# A helical minibinder against a MarR family regulator

The starting design was a 63-residue, three-helix minibinder set against a mostly helical surface of a MarR family transcriptional regulator from Nocardia. All structures here were predicted, and every binding outcome was computed from them rather than measured.

Target sequence: MTRTCSSNGHTRTHNSSVRRTGRYSPESVRPTYIVSLCNNSGVQQTQVTTPDDIVVNLLVTAGRLTRLAGVISGEELPRAVMRALAVLDEHGAVRVSEFARIDRCSQPAATALIARLVADGYATRRSDPADSRAVLVELTPSGRDRLTAARRAFGAAIVSRLTGFDQARLARMDADMSELLEALKTAARQ

Starting binder sequence: SDSEIKSFLVSLVVRLAKVYIEDDEDLDDDEKEAAKSFAEAAKKAKSAEEALDILLSFLNFFQ

The predicted pose of the binder on its target:
Amino acid sequence: MTRTCSSNGHTRTHNSSVRRTGRYSPESVRPTYIVSLCNNSGVQQTQVTTPDDIVVNLLVTAGRLTRLAGVISGEELPRAVMRALAVLDEHGAVRVSEFARIDRCSQPAATALIARLVADGYATRRSDPADSRAVLVELTPSGRDRLTAARRAFGAAIVSRLTGFDQARLARMDADMSELLEALKTAARQ
Amino acid sequence: SDSEIKSFLVSLVVRLAKVYIEDDEDLDDDEKEAAKSFAEAAKKAKSAEEALDILLSFLNFFQ
Repeated sequence: MTRTCSSNGHTRTHNSSVRRTGRYSPESVRPTYIVSLCNNSGVQQTQVTTPDDIVVNLLVTAGRLTRLAGVISGEELPRAVMRALAVLDEHGAVRVSEFARIDRCSQPAATALIARLVADGYATRRSDPADSRAVLVELTPSGRDRLTAARRAFGAAIVSRLTGFDQARLARMDADMSELLEALKTAARQ
Repeated sequence: SDSEIKSFLVSLVVRLAKVYIEDDEDLDDDEKEAAKSFAEAAKKAKSAEEALDILLSFLNFFQ
């Protein structure tokens, strides 16, 4: 199998990013997935990329892009702290044990991480109305603002280094990913 | 059906975990253990909605 990077990734079907070169010719950033397939397959096989493979690759690529954005934006908070802010933003007020389960860390590690968030003013503790002996943790307005600011910095850092990704293209990518997420939520809740 | 959607989502988490464990050079041992934990949790999911929650937690973890 020659480099099926363009055929298998559907990237080649469109290498139509290349057709856009007639008006604008940015330096194309090859997806890590395509490079990994060419390098990591080891055994070359002529295969049609399935929808399942495409979804896996989209999700892996999205995660890698997010990690990269943290690096190039110069984010100073540790990744674990940023993740904790995201967990609390997504789930609202949670018990320490629930946080540990969601974040897949030990309860002592969760306690330490939450203590740091509280010390920095990003989270608060309060009694659980359902059980006054239980403690709920939730974001403060400052914690939500810190997360929002980081996400904006991530976007700005990436955009400042892009060529060939105009607003319309980025908007279509965002819409497609959002639609995929909503489709998965709808399917799981039926 | 719920069972078919659950199986798909479980498979997705398991495949993602395998990719991160085997092919991602940036993961430390704790992150690899977390990936395994997500896959184990997904296999025990009782519904498609639970499997989805596990998938979304996985994606948040590995951002």

The binder's first helix laid Leu12, Leu16 and Val19 along the target's Val55, Leu59 and Val60, with binder Arg15 beside the target's Asp52 and Asp53. From the second helix, Glu31 paired with target Arg67 and Arg79, while Phe38 leaned on target Arg104. The third helix stretched from the target's Leu184, Lys185 and Ala188, met by binder Leu52, to the target's Arg83, met by binder Phe61.

Each round edited the working design, meaning the best binder so far, and was judged against it.

## The first helix and the binder's C-terminal end

Round 1 made I5K, replacing an isoleucine in the first helix that rested on target Ala187. The predicted interaction with the target suffered. The lysine still lay against Ala187 and hydrogen bonded to its backbone, but binder Ala48 and Glu49 lost their contacts with target Ala188. A long, charged side chain may have unsettled this corner, despite new contacts elsewhere.

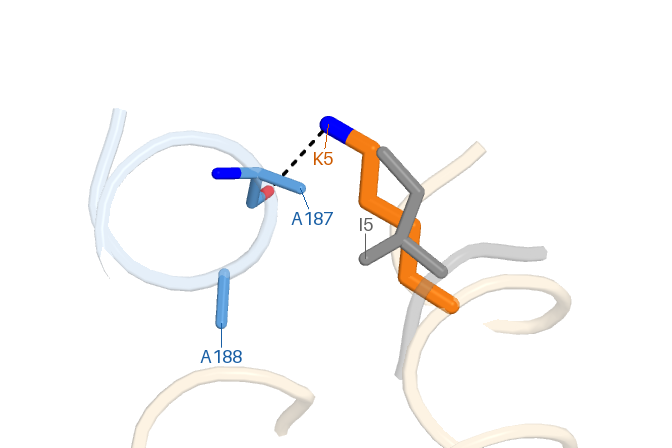
I5K beside target Ala187 and Ala188, with the old side chain in gray, the new one in orange and target residues in blue. These views use one predicted model apiece and draw its polar contacts as dashes; the discussion ignores those that don't recur across predictions.

Round 2 made R15G, at an arginine that lay against target Asp52 and Val56 and formed a salt bridge with Asp53. The modelled association seemed to deteriorate. Glycine only grazed Val56, and the binder shifted. The edit removed both charge pairing and packing, and glycine's flexibility may also have weakened the helix.

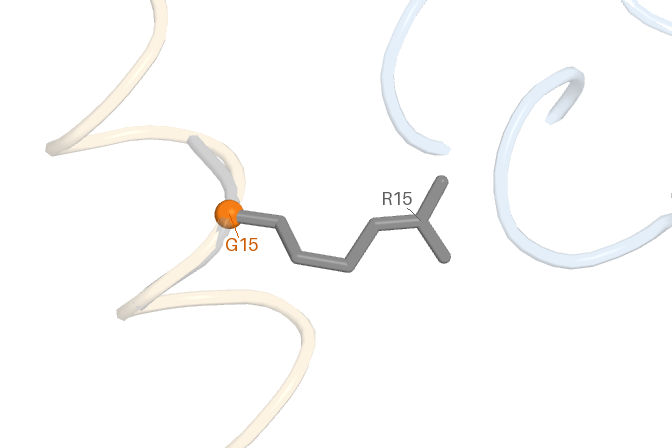
R15G, with the old binder laid onto the new pose.

Round 3 combined I5P/A41Q/S57D/N60F. Binder Ile5 sat on target Ala187, while Ala41 brushed target Arg104, Ser57 target His91 and Ile102, and Asn60 target Arg83. With these applied, predicted binding was reduced. In a shifted pose, the new glutamine and aspartate both engaged Arg104 and the phenylalanine met Arg83, but binder Glu49 lost its salt bridge to target Arg189. Proline kept the Ala187 contact, though its tendency to distort helices may have offset the gains.

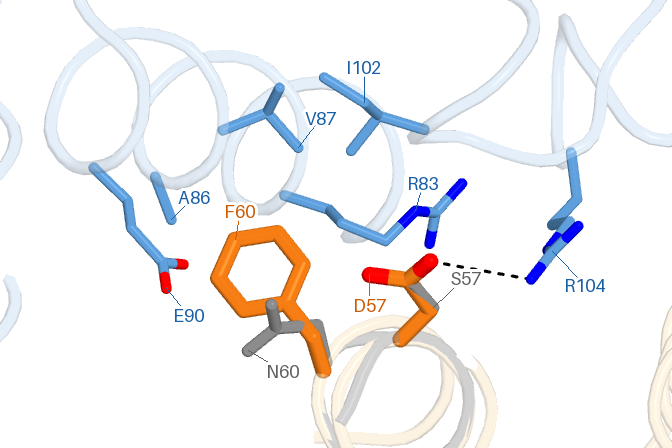
N60F and S57D near target Arg83, Glu90, Ile102 and Arg104, with the old binder laid onto the new pose.

Round 4 tried I5V/L12W/F38Y/Q63R, at residues touching target Ala187, Val55, Arg104 and Thr66, respectively. The computed consequence was that binding worsened. The variant could not be placed reliably, so its contacts offered no explanation. Tryptophan may have been too bulky for the site beside Val55, but any of the edits could have contributed.

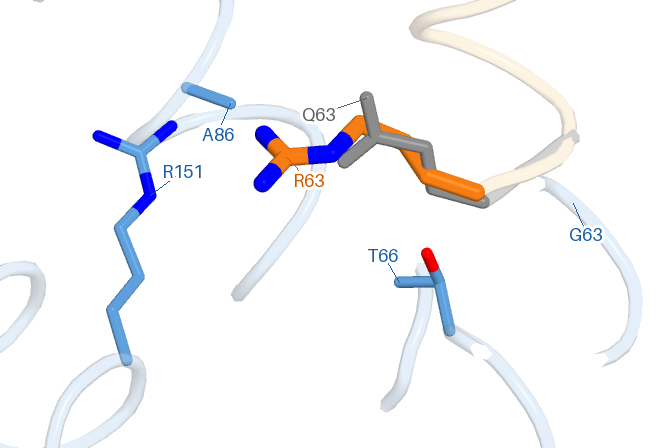
Q63R near target Gly63, Thr66, Ala86 and Arg151, with the variant laid onto the earlier design's pose.

Round 5 tried I5S/E22F/F38Y/Q63R, revisiting the contacts with target Ala187, Arg104 and Thr66 and also changing binder Glu22, which had no steady partner. This variant was predicted to bind far worse. Again no dependable pose emerged. The two rounds shared F38Y/Q63R, and an extra arginine might be unwelcome on this arginine-rich surface, though neither edit was tested alone.

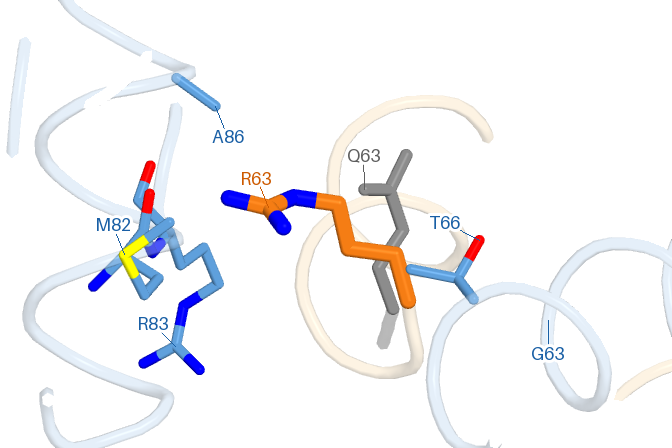
Q63R with target Gly63, Thr66, Met82, Arg83 and Ala86.

Round 6 paired L16F/Q63L, where binder Leu16 had met target Leu59 and the terminal Gln63 had met target Thr66. The modelled interaction suffered greatly, and the binder's placement was uncertain. An aromatic ring could have crowded the first helix's contact face, or the polar glutamine could have mattered at the terminus.

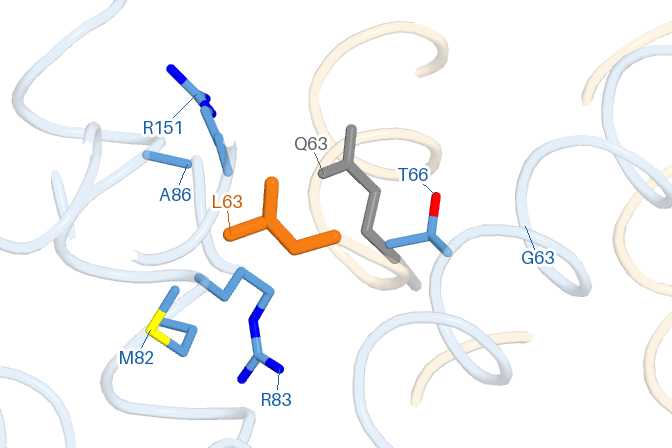
Q63L among target Gly63, Thr66, Met82, Arg83, Ala86 and Arg151.

## The patch around target Arg83 and Ala86, and the hydrophobic face

Round 7 made F8L/F61Y. Binder Phe8 only skimmed target Asp52 and Leu184, whereas Phe61, in the third helix, lay against target Arg83. The predicted association seemed to improve, and this variant became the working design. The pose shifted, leaving the leucine without a steady partner, while the tyrosine reached both Arg83 and target Asp103. A ring with a polar tip plausibly suited these charged neighbors, although F8L may also have helped.

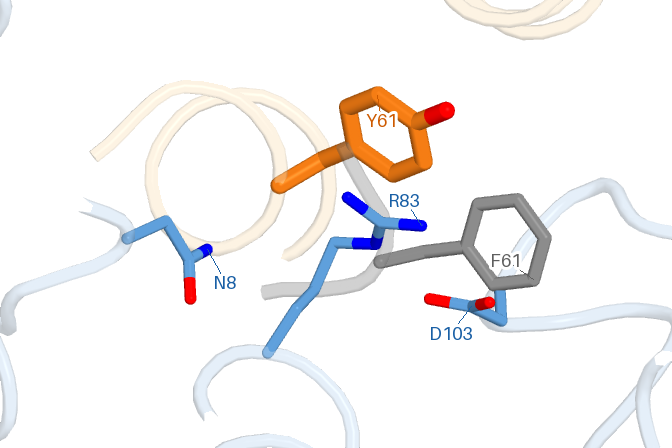
F61Y with target Asn8, Arg83 and Asp103.

Round 8 combined V19T/E25D/A34G/N60S. Binder Val19 sat on target Val60, the loop residue Glu25 had no steady contact, Ala34 grazed target Arg104, and Asn60 now rested on target Ala86. With these applied, expected binding was sharply reduced. Threonine kept the Val60 contact, the aspartate brushed target Arg23, and serine gave up Ala86 for faint contacts with target Arg83 and Glu90. Lost packing, a hydroxyl on a hydrophobic face and a glycine within the second helix were all possible costs.

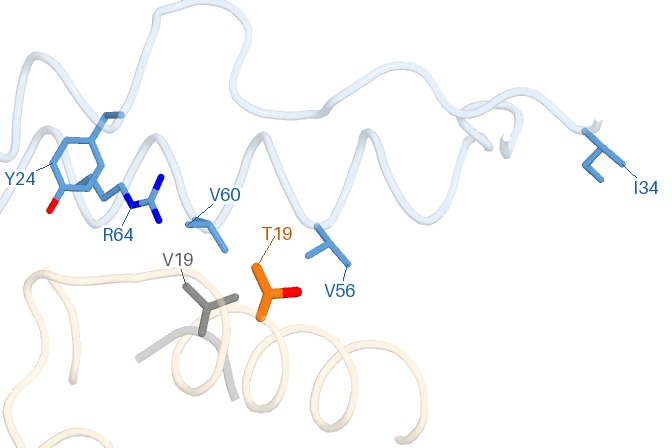
V19T with target Tyr24, Ile34, Val56, Val60 and Arg64.

Round 9 made N60I alone, replacing the asparagine that rested on target Ala86. The computed result was that binding improved, and the edit was carried forward. Isoleucine pressed against both Ala86 and target Glu90. Its branched hydrocarbon probably covered the alanine and the nonpolar stem of the glutamate better than an amide could.

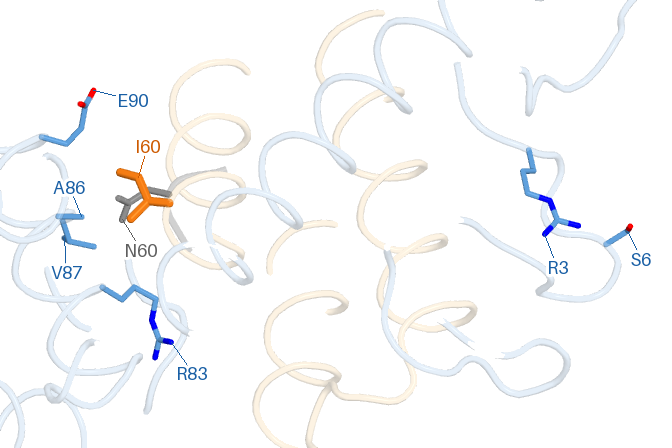
N60I near target Arg83, Ala86, Val87 and Glu90.

Round 10 paired L12A/L56E. Binder Leu12 lay on target Val55, and Leu56 lightly touched target Leu181 and Lys185. The variant bound far worse in the prediction. Alanine lost the Val55 contact, and glutamate made no salt bridge with Lys185. As the binder shifted, its Leu16 left target Leu59 and its Arg15 left target Asp52, by then its salt bridge partner. One or both replaced leucines probably helped hold the helices in register.

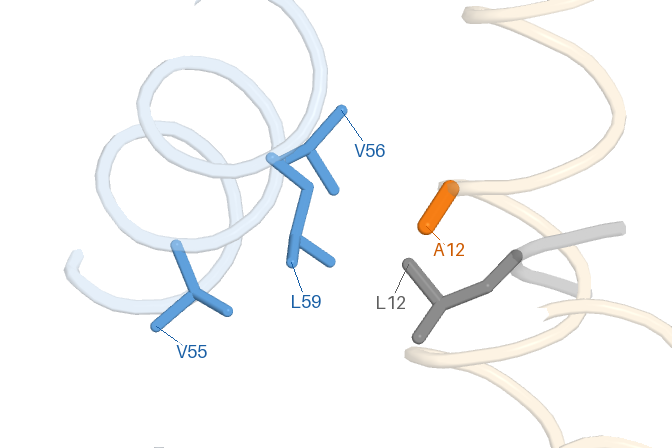
L12A facing target Val55, Val56 and Leu59.

Round 11 made E25D/I60V, shortening both the unengaged loop glutamate and the isoleucine on target Ala86 and Glu90. The predicted interaction suffered. The aspartate met target Arg19, while valine touched Ala86 and target Val87 but no longer Glu90. Isoleucine's extra reach may have mattered, although the loop edit could also have been responsible.

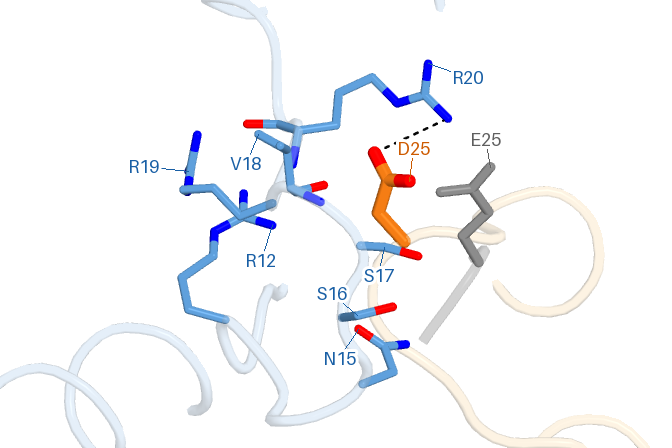
E25D beside target Arg12 and the stretch from Asn15 to Arg20.

Round 12 combined L12I/R15F/L56M/Y61R. Binder Leu12 met target Val55, Arg15 met target Asp52 and Val56, Leu56 skimmed target Leu181 and Lys185, and Tyr61 lay against target Arg83 and Asp103. With these applied, modelled binding was greatly reduced. Methionine settled on Leu181, but isoleucine made only glancing contacts and phenylalanine lost the salt bridge to Asp52. The new arginine paired with Asp103 while sitting close to the positive Arg83. That repulsion and a looser first helix may have outweighed the gains.

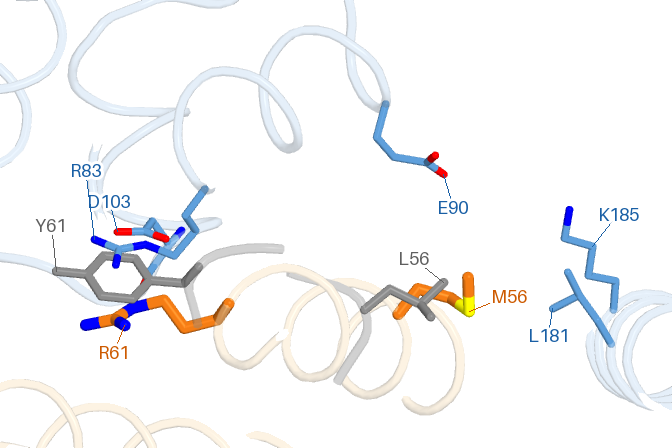
Y61R and L56M with target Arg83, Glu90, Asp103, Leu181 and Lys185.

## The first two helices and the loop between them

Round 13 tried L16F/D26G/F38Y/A48V. Binder Leu16 lay on target Val56 and Leu59, Phe38 on target Arg104, and Ala48 on target Ala188, while Asp26 in the loop had no steady partner. The predicted consequence was much weaker binding. No trustworthy pose was obtained, as in every earlier variant containing L16F or F38Y. Added bulk at existing contacts was a plausible cause, but no single edit could be blamed.

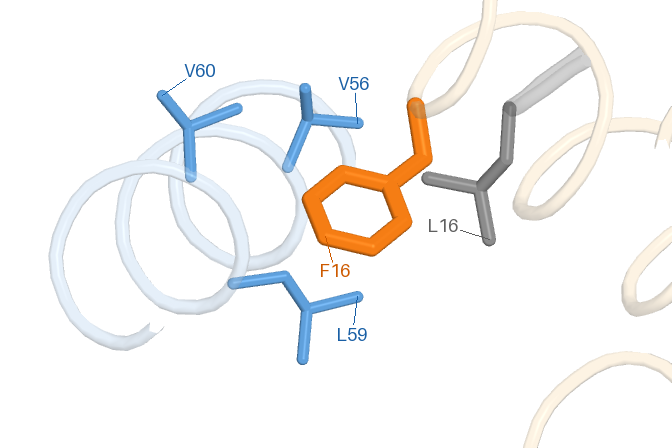
L16F facing target Val56, Leu59 and Val60.

Round 14 made V10T, at a valine in the first helix with no lasting target contact. The variant was predicted to bind about equally, and the working design stayed as it was. Threonine likewise found no partner, suggesting that this position away from the interface tolerated a polar residue of similar shape.

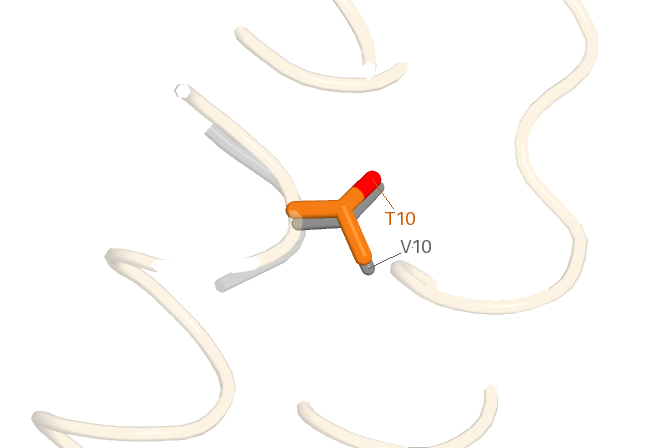
V10T on the binder's first helix.

Round 15 combined L8K/E25D/L27F/F38D. Binder Leu8 grazed target Asp52, Glu25 was unengaged, Leu27 brushed target Arg67, and Phe38 leaned on target Arg104. The computed interaction suffered badly. Yet the new phenylalanine lay against Arg67, binder Asp38 formed a salt bridge with Arg104, and binder Asp23 and Asp26 paired with target Arg64. Binder Ser37 did lose its contact with Arg104. The contacts explained little, though charge pairing may have been a poor substitute for a ring against that arginine.

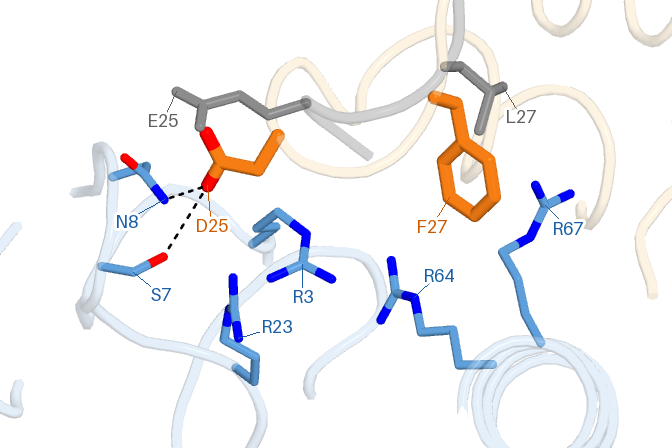
E25D and L27F near target Arg23, Arg64 and Arg67, with the old binder laid onto the new pose.

Round 16 combined I5V/V10T/R15K/L27V. Binder Ile5 rested on target Ala187, Val10 was unengaged, Arg15 paired with target Asp52 and lay on Val56, and Leu27 brushed target Arg67. The modelled association seemed to improve, and all four edits entered the working design. Binder Val5 kept the Ala187 contact, and Lys15 bridged both target Asp52 and Asp53 while still touching Val56. Binder Thr10 and Val27 had no steady partners, but in the loop Asp23 paired with target Arg64 and Asp26 made a backbone hydrogen bond to Arg67. The double salt bridge or the resettled loop could explain the gain; V10T alone had made little difference.

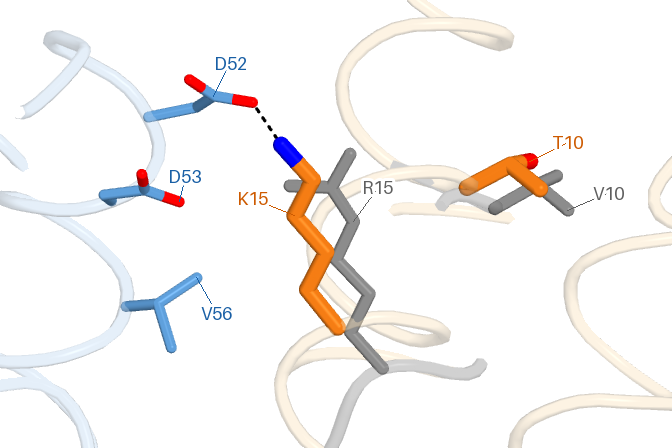
R15K and V10T, with target Asp52, Asp53 and Val56.

Round 17 tried S11K/D26W/V27N/F38Q. Binder Ser11 and Val27 had no steady contacts, Asp26 made its backbone bond to target Arg67, and Phe38 lay on target Arg104. With these applied, predicted binding was greatly reduced. The lysine paired with target Asp52, the tryptophan spread over target Tyr24, Arg64 and Arg67, and the asparagine hydrogen bonded to Arg67. Glutamine still touched Arg104, but binder Ser37 no longer did, and binder Tyr61 left target Asp103. As in round 15, losing the ring at position 38 may have cost more than the added contacts supplied.

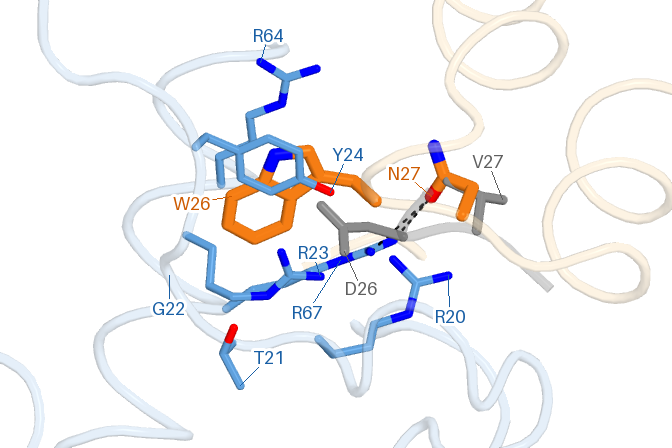
D26W and V27N near target Arg20, Tyr24, Arg64 and Arg67.

## The interface as a whole

The best design came from round 16. It carried I5V/F8L/V10T/R15K/L27V/N60I/F61Y, had a confidently modelled interface, and was predicted to bind far better than the starting design.

Final binder sequence: SDSEVKSLLTSLVVKLAKVYIEDDEDVDDDEKEAAKSFAEAAKKAKSAEEALDILLSFLIYFQ

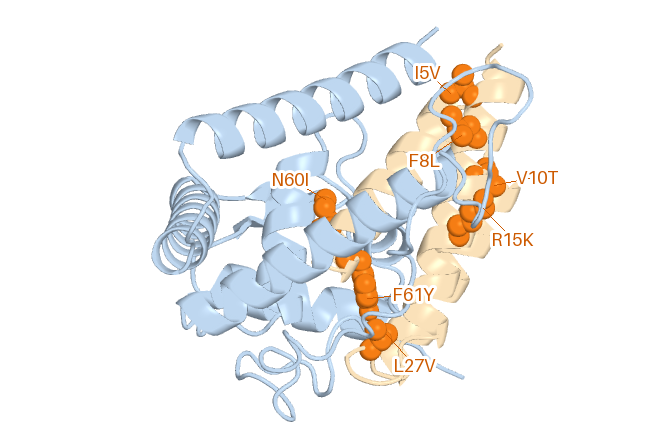
The final complex, with the target in pale blue, the binder in pale orange and side chains that differ from the start as orange spheres.

Along the binder's first helix, the predictions favored medium-sized aliphatic side chains, Leu12, Leu16 and Val19, over the target's Val55, Val56, Leu59 and Val60. They also favored a positive charge at binder position 15, facing target Asp52 and Asp53, and valine or isoleucine at position 5, against target Ala187.

On the third helix, they favored isoleucine at position 60 over target Ala86 and Glu90, the only gain traced to a single edit. Tyrosine at position 61, against target Arg83 and Asp103, belonged to another favored variant. Binder Ala48 and Leu52 covered the area around target Ala188. The target's Arg64 and Arg79 were met by the acidic binder residues Asp23 and Glu31, and its Arg104 by the ring of binder Phe38.

The predictions disfavored lysine at binder position 5 and glycine at position 15. Every variant that altered binder Leu12, Leu16, Phe38, Leu56 or Gln63 also fared worse, although those edits always came with others. Extra salt bridges did not guarantee better predicted binding, and the favored designs added polar contacts while leaving the central hydrophobic packing intact.